Interviewer: The target is a DUF1905 domain-containing protein: MKVKNLSFKAKVWLWPGESASWHFTSVPKEESVKLREKYKGLHRGWNSIKVQAKVGKTVWETSIFFDSKSAQYMLPLKASVRKAEGIFHGDPIQVKLKIL

The starting minibinder is: SLRDALEEAIAKAIGYMIEAKSAAEGGEDPRPPLRNVGYWAPIVIRLAREAGDRRTLRMARGVLRERRRRIEALRRQQ

Computed backbone of the complex, before any changes:
């Protein structure tokens, strides 16, 4: 089975909550629509895709989640990754994803 | 590790809440992703307590409150 690789640049944004904010970045719309069509039946559970993500030198496994309003998959950026790579809200970052 | 498990559970809880909001806005049934929130957010709470991560604990409780509000709103529409 051939592994799908994506590479893109996107800004870090905050998901607003009542008591906390979490950091995400969005897979570009064109790539997100292609991913959704290709991998719709491979999701374990609701519409998420397991990925290996790389930003700078940091590599980790996570899931991306589809937002139908923007038609984009969203990649969560956990605190350990942000600390390791010096990532803050509003920063442009270069992301590589490998679909698992 | 505890940190890895916690971070994965956080991503799941938040991600499924986003999918629930997207489903509702798009005229799709938000109950399946809300059920997934109901599964993952308590896991976040348990792991956050074990890790001493009070900010994450507060976030997970907020997510459950939002889930409850959305479920109640759906019930009233019936």
């Amino acid at each position: 089975m051939k592994v799908k690789n994506l590479s893109f640049k996107a800004k870090v944004w905050l998901w607003p909550g009542e008591s906390a904010s979490w950091h995400f970045t969005s897979v570009p719309k064109e790539e997100s629509v292609k991913l959704r069509e290709k991998y719709k039946g491979l999701h374990r559970g609701w519409n998420s895709i397991k990925v290996q993500a790389k930003v700078g030198k940091t590599v980790w496994e996570t899931s991306i989640f589809f937002d139908s309003k923007s038609a984009q998959y969203m990649l969560p950026l956990k605190a350990s990754v942000r600390k390791a790579e010096g990532i803050f809200h509003g920063d442009p970052i270069q992301v590589k994803l490998k679909i698992l | 590790s505890l940190r890895d498990a916690l971070e994965e559970a956080i991503a799941k809880a938040i991600g499924y809440m986003i999918e629930a909001k997207s489903a509702a806005e798009g005229g799709e049934d938000p109950r399946p992703p809300l059920r997934n929130v109901g599964y993952w957010a308590p896991i976040v709470i348990r792991l956050a307590r074990e890790a001493g991560d009070r900010r994450t604990l507060r976030m997970a409780r907020g997510v459950l409150r939002e889930r409850r509000r959305r479920i109640e709103a759906l019930r009233r529409q019936q």

Designer: Every structure and binding outcome we discuss is computed, not measured.

Interviewer: The first candidate changes binder Glu19, which rests against target Trp46 and Asn47, to Ala. What happens?

Designer: Predicted affinity increases, and the mutation is kept. Ala19 only grazes target Phe66, so the benefit may come from removing a poorly placed charge on helix 1.

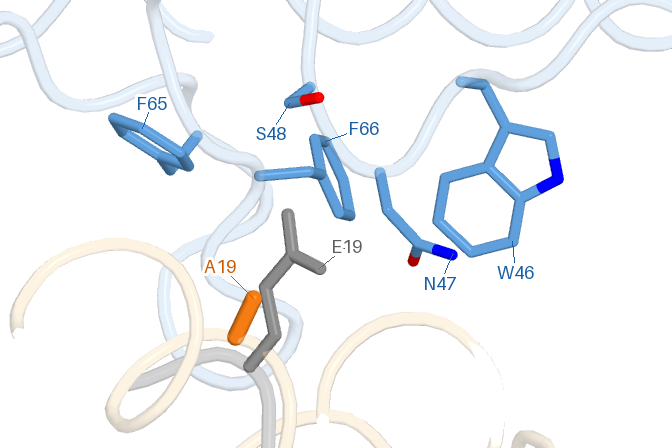
Glu19 to Ala, old side chain gray and new orange, with target Trp46, Asn47, Ser48, Phe65 and Phe66 in blue. Only one of the repeated predictions is pictured each time, with dashes for its possible hydrogen bonds; the text counts only contacts that most of the models share.

Interviewer: Building on that, what about Met17 to His? The methionine has no consistent target contact.

Designer: It comes out ahead in the prediction and becomes the best design so far. His17 lies against target Trp15, where its flat ring probably suits the indole.

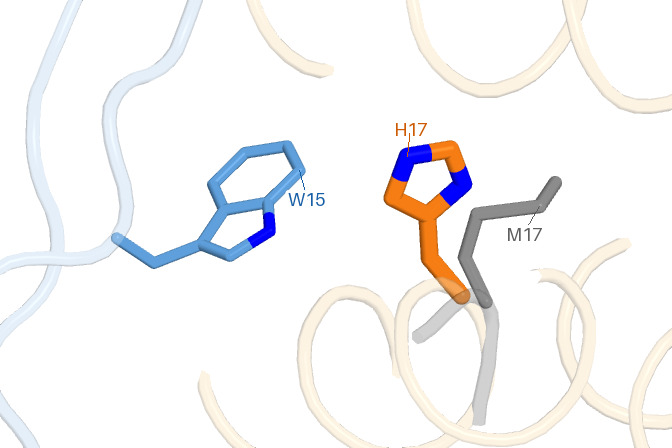
Met17 to His, beside target Trp15.

Interviewer: Binder Glu28, in a loop, forms a salt bridge with target Arg36 and a hydrogen bond with target Ser68. How does Glu28 to Asn fare?

Designer: Predicted binding is weaker, so Glu28 stays. The shorter, neutral asparagine just brushes target Ser68, and binder Glu25 also loses its salt bridge to target Lys69. The missing charge pairs likely account for the cost.

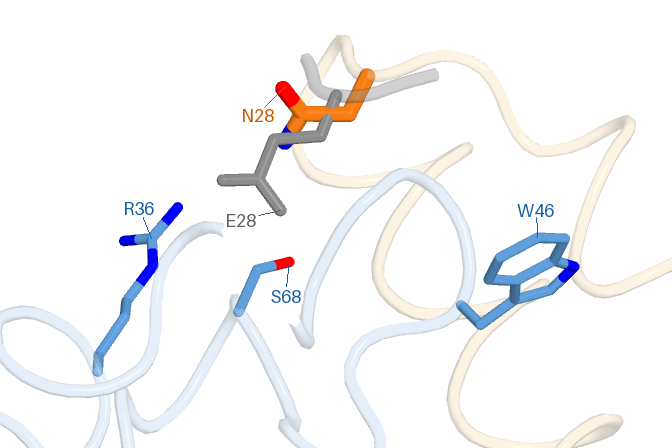
Glu28 to Asn, with target Arg36, Trp46 and Ser68.

Interviewer: And Glu7 to Met? This helix 1 glutamate touches target Lys78 and hydrogen-bonds to the backbone and side chain of target Ser80.

Designer: That is a far poorer predicted binder, and it is dropped. No reliable placement on the target emerges, perhaps because methionine cannot replace those hydrogen bonds.

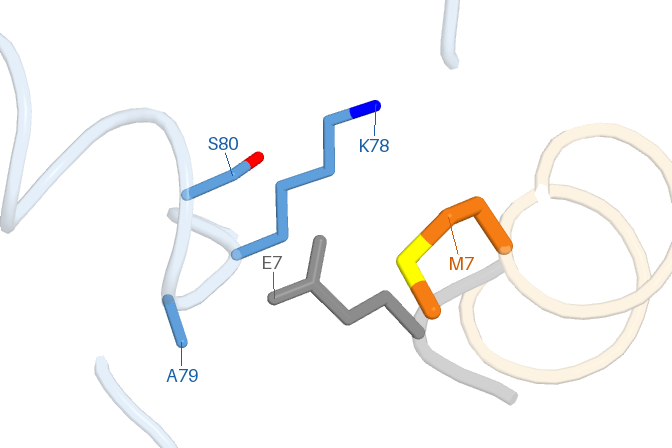
Glu7 to Met, near target Lys78, Ala79 and Ser80.

Interviewer: Binder Ser22 hydrogen-bonds to target Asp67 and the backbone of target Ser68 and Lys69. What does Ser22 to Asp do?

Designer: It is predicted to destabilize the complex, so serine remains. Aspartate still bonds to target Ser68, but puts a negative charge beside target Asp67, which probably repels it. Binder Glu7 also loses its bonds to target Ser80.

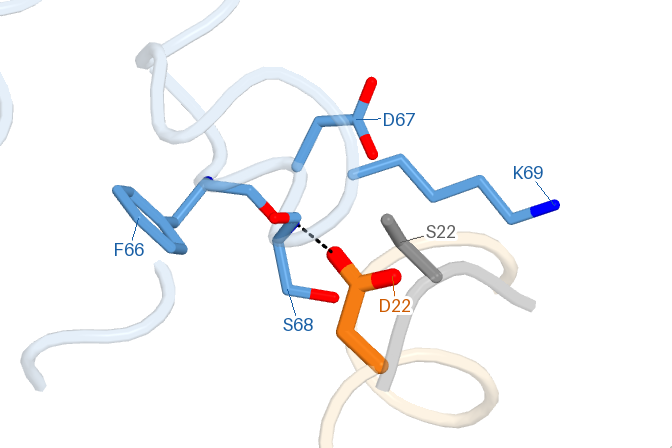
Ser22 to Asp, with target Phe66, Asp67, Ser68 and Lys69.

Interviewer: What about Gly15 to Ala, where the glycine lightly touches target Phe65 and Met74?

Designer: Predicted affinity decreases sharply, and glycine is retained. There is no dependable bound structure to inspect, but helix 1 may sit too close to the target here to admit even a methyl group.

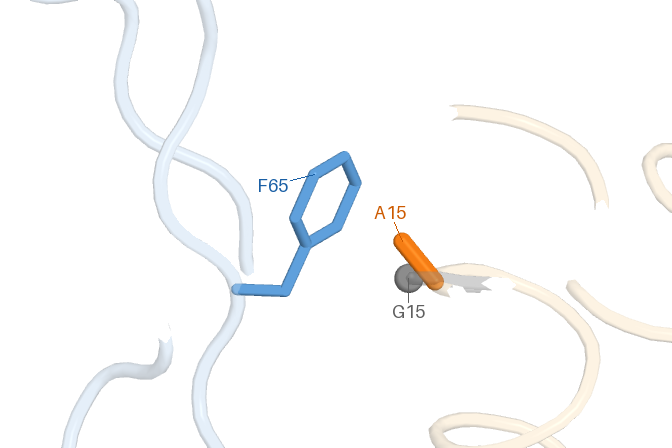
Gly15 to Ala, beside target Phe65.

Interviewer: On helix 2, binder Pro33 grazes target Asn47. How does Pro33 to Asn compare?

Designer: Predicted binding is stronger, and Asn33 is carried forward. It makes fuller contact with target Asn47, while binder Ser22 gains packing against target Lys69. Replacing the rigid proline may let this region settle closer.

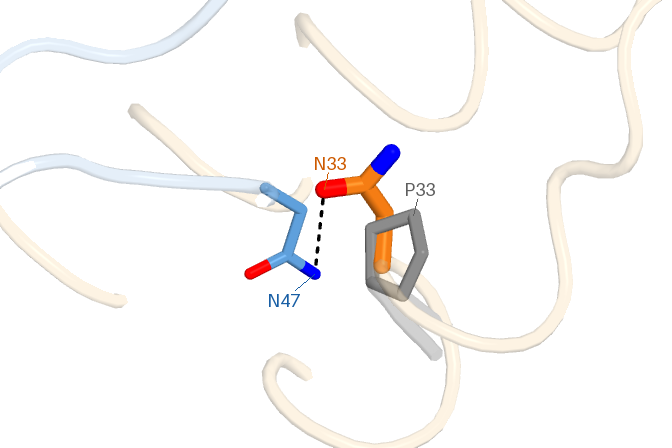
Pro33 to Asn, beside target Asn47.

Interviewer: With binder Ser22 nestled against target Asp67 and Lys69, what follows from Ser22 to Tyr?

Designer: It comes out far behind in the prediction and is discarded. Tyrosine touches target Trp15 and Asp67 but makes none of serine's hydrogen bonds. Together with the aspartate result, this suggests a site for a small, neutral hydrogen-bonding group.

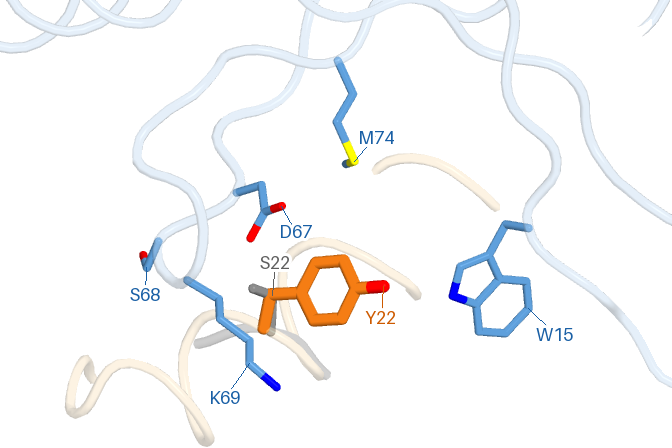
Ser22 to Tyr, among target Trp15, Asp67, Ser68, Lys69 and Met74.

Interviewer: Binder Ile18 sits against target Trp15, Phe24 and Met74. What about Ile18 to Lys?

Designer: Predicted binding is much weaker, so isoleucine stays. The binder cannot be placed with confidence, plausibly because this hydrophobic patch offers little to compensate for burying a charge.

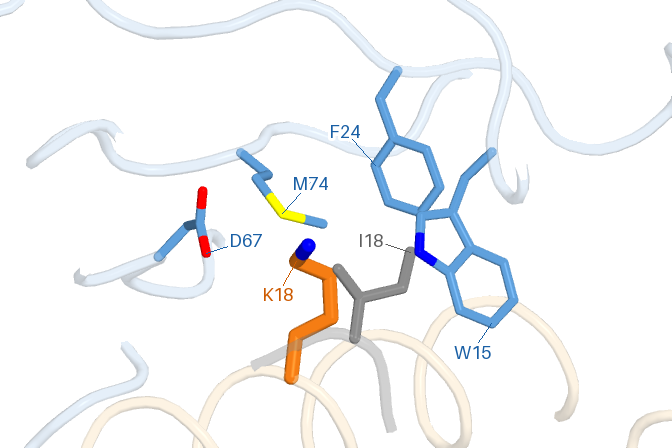
Ile18 to Lys, among target Trp15, Phe24, Asp67 and Met74.

Interviewer: And Asn33 to Asp, where the asparagine leans on target Asn47?

Designer: Predicted affinity is essentially unchanged, and Asn33 remains. Aspartate adds a hydrogen bond to target Asn47, and binder Arg55 reaches target Ser19, but binder Glu28 loses its salt bridge to target Arg36. These changes may cancel.

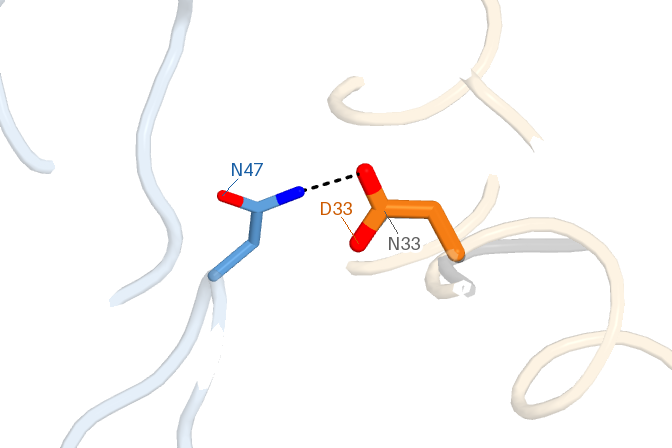
Asn33 to Asp, beside target Asn47.

Interviewer: Binder His17 contacts target Trp15. How does His17 to Gln do?

Designer: It is a poorer predicted binder, so histidine is kept. Glutamine scarcely reaches the tryptophan. With methionine and glutamine both behind histidine, a ring seems to fit here better than a flexible chain.

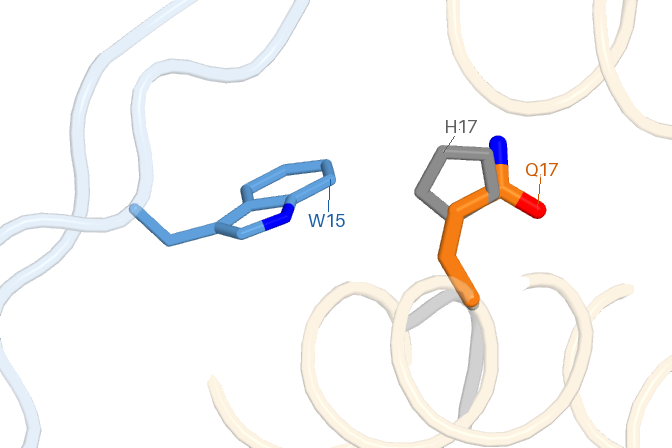
His17 to Gln, beside target Trp15.

Interviewer: What does Ile18 to Glu do at the contact with target Trp15, Phe24 and Met74?

Designer: It is predicted to destabilize the complex greatly and is set aside. The binder shifts, and its Glu7 loses hold of target Lys78 and Ser80. Glu18 keeps only Met74 of the three partners and lies near the like charge of target Asp67. Neither charge appears to suit this patch.

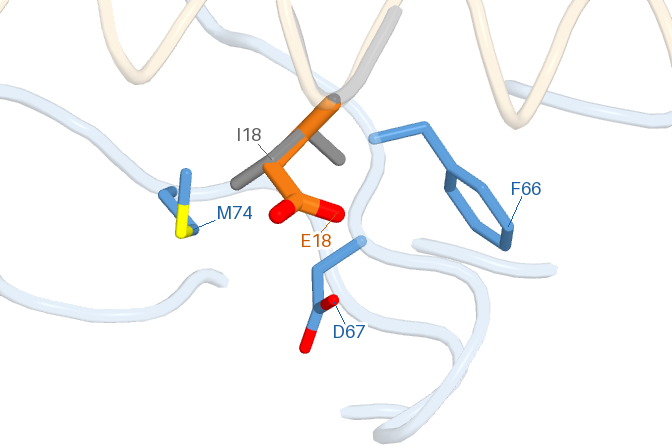
Ile18 to Glu, with the old binder laid onto the new pose, near target Phe66, Asp67 and Met74.

Interviewer: Binder Lys12, on helix 1, skims target Ser63 and Phe65. What about Lys12 to His?

Designer: It is predicted to stabilize the complex and joins the best design so far. His12 packs against target Thr62, Ser63 and Phe65, hydrogen-bonding to the serine, and binder Glu8 gains a hydrogen bond to target Thr62. A compact polar ring probably fits this strand more closely than lysine does.

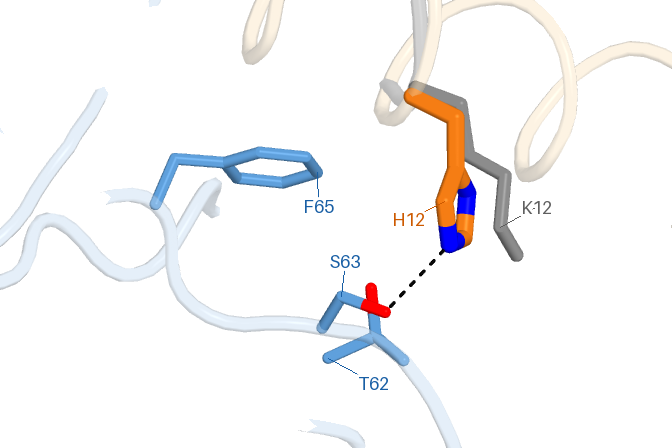
Lys12 to His, with target Thr62, Ser63 and Phe65.

Interviewer: Binder Ile14 rests on target Trp22 and Phe24. How does Ile14 to Glu fare?

Designer: Predicted affinity decreases steeply, so it is rejected. Glutamate hydrogen-bonds to target Trp22 but loses target Phe24. One bond probably cannot repay the cost of placing a charge against this aromatic surface.

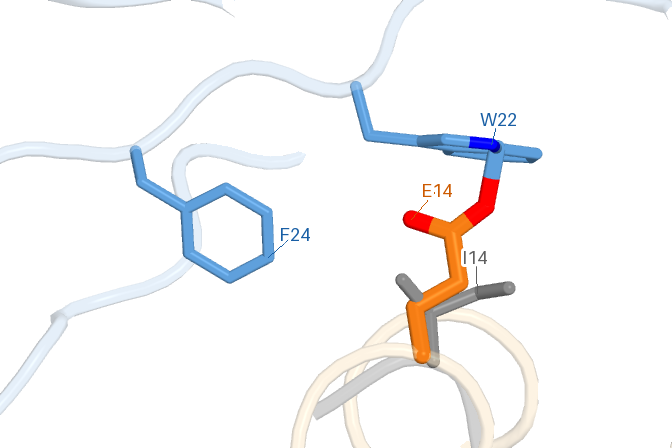
Ile14 to Glu, with target Trp22 and Phe24.

Interviewer: And Ile14 to Thr, facing the same two rings?

Designer: The prediction is about level, and Ile14 stays. Threonine keeps only target Trp22, which gains contacts with binder His17, Ile18 and Val63 while losing binder Ile10. The neighbours seem able to compensate for a smaller, uncharged residue.

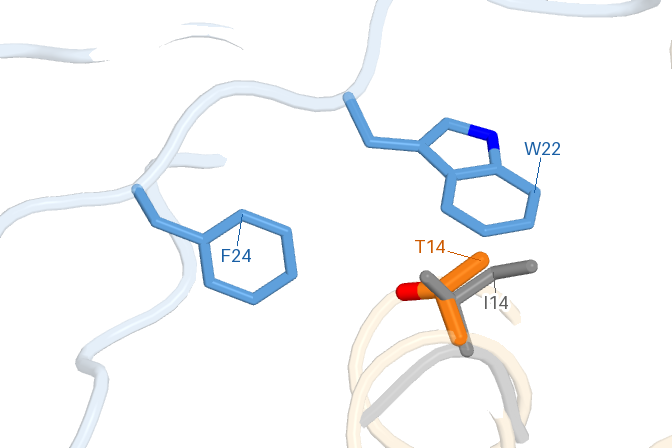
Ile14 to Thr, with target Trp22 and Phe24.

Interviewer: What about Glu7 to Trp? The glutamate lies against target Lys78 and Ser80, hydrogen-bonding to the latter.

Designer: That candidate comes out behind in the prediction and is not kept. Tryptophan touches target Trp22, Pro76 and Lys78, but the Ser80 bonds disappear, and binder Glu8 loses its links to target Thr62 and Lys78. The new packing apparently falls short of replacing that polar network.

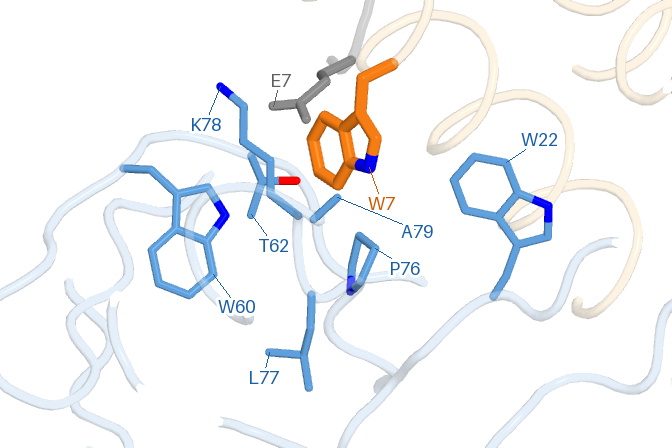
Glu7 to Trp, with target residues including Trp22, Thr62, Pro76 and Lys78.

Interviewer: How does Glu7 to Val compare, starting from those same contacts with target Lys78 and Ser80?

Designer: Predicted binding is far weaker, so Glu7 remains. The bound arrangement is uncertain, but valine presumably offers neither glutamate's hydrogen bonds nor tryptophan's broad packing.

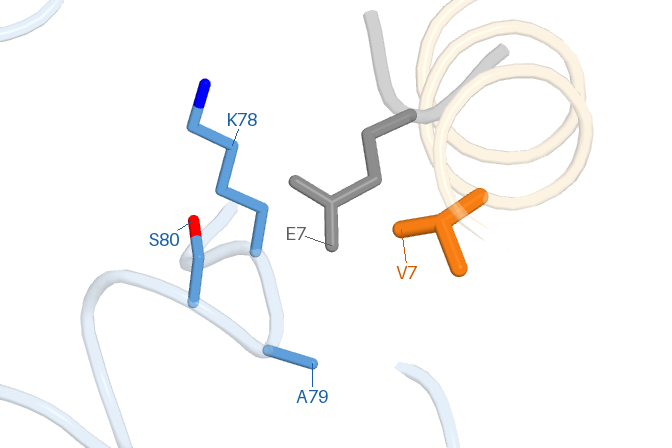
Glu7 to Val, near target Lys78, Ala79 and Ser80.

Interviewer: Which design is best overall?

Designer: The one combining Glu19 to Ala, Met17 to His, Pro33 to Asn and Lys12 to His. It is a far better predicted binder than the start, with a confidently modelled interface.

Its sequence is: SLRDALEEAIAHAIGYHIAAKSAAEGGEDPRPNLRNVGYWAPIVIRLAREAGDRRTLRMARGVLRERRRRIEALRRQQ

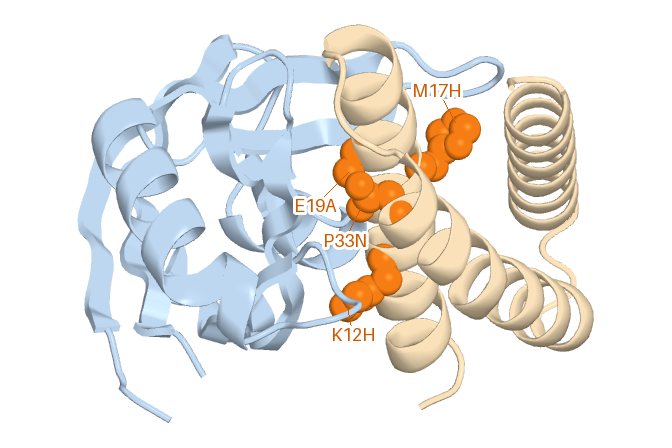
The final complex, target pale blue and binder pale orange, with side chains that differ from the start as orange spheres.

Interviewer: What does this target want from a binder?

Designer: The predictions favor an interface carried mainly by helix 1, with an uncharged centre. Binder Ile14 and Ile18 cover the patch formed by target Trp15, Trp22, Phe24 and Met74, though threonine is tolerated at 14. Histidine rings suit binder positions 12 and 17, glycine suits 15, and alanine is preferred to glutamate at 19.

Around that centre, they favor specific polar partners: binder Glu7 for target Ser80, binder Ser22 for the target's Asp67 to Lys69 stretch, binder Glu28 for target Arg36, and asparagine or aspartate at binder position 33 for target Asn47.

They argue against a negative charge at binder position 14, either charge at 18, added bulk at 15, a large or acidic residue at 22, and hydrophobic replacements for Glu7.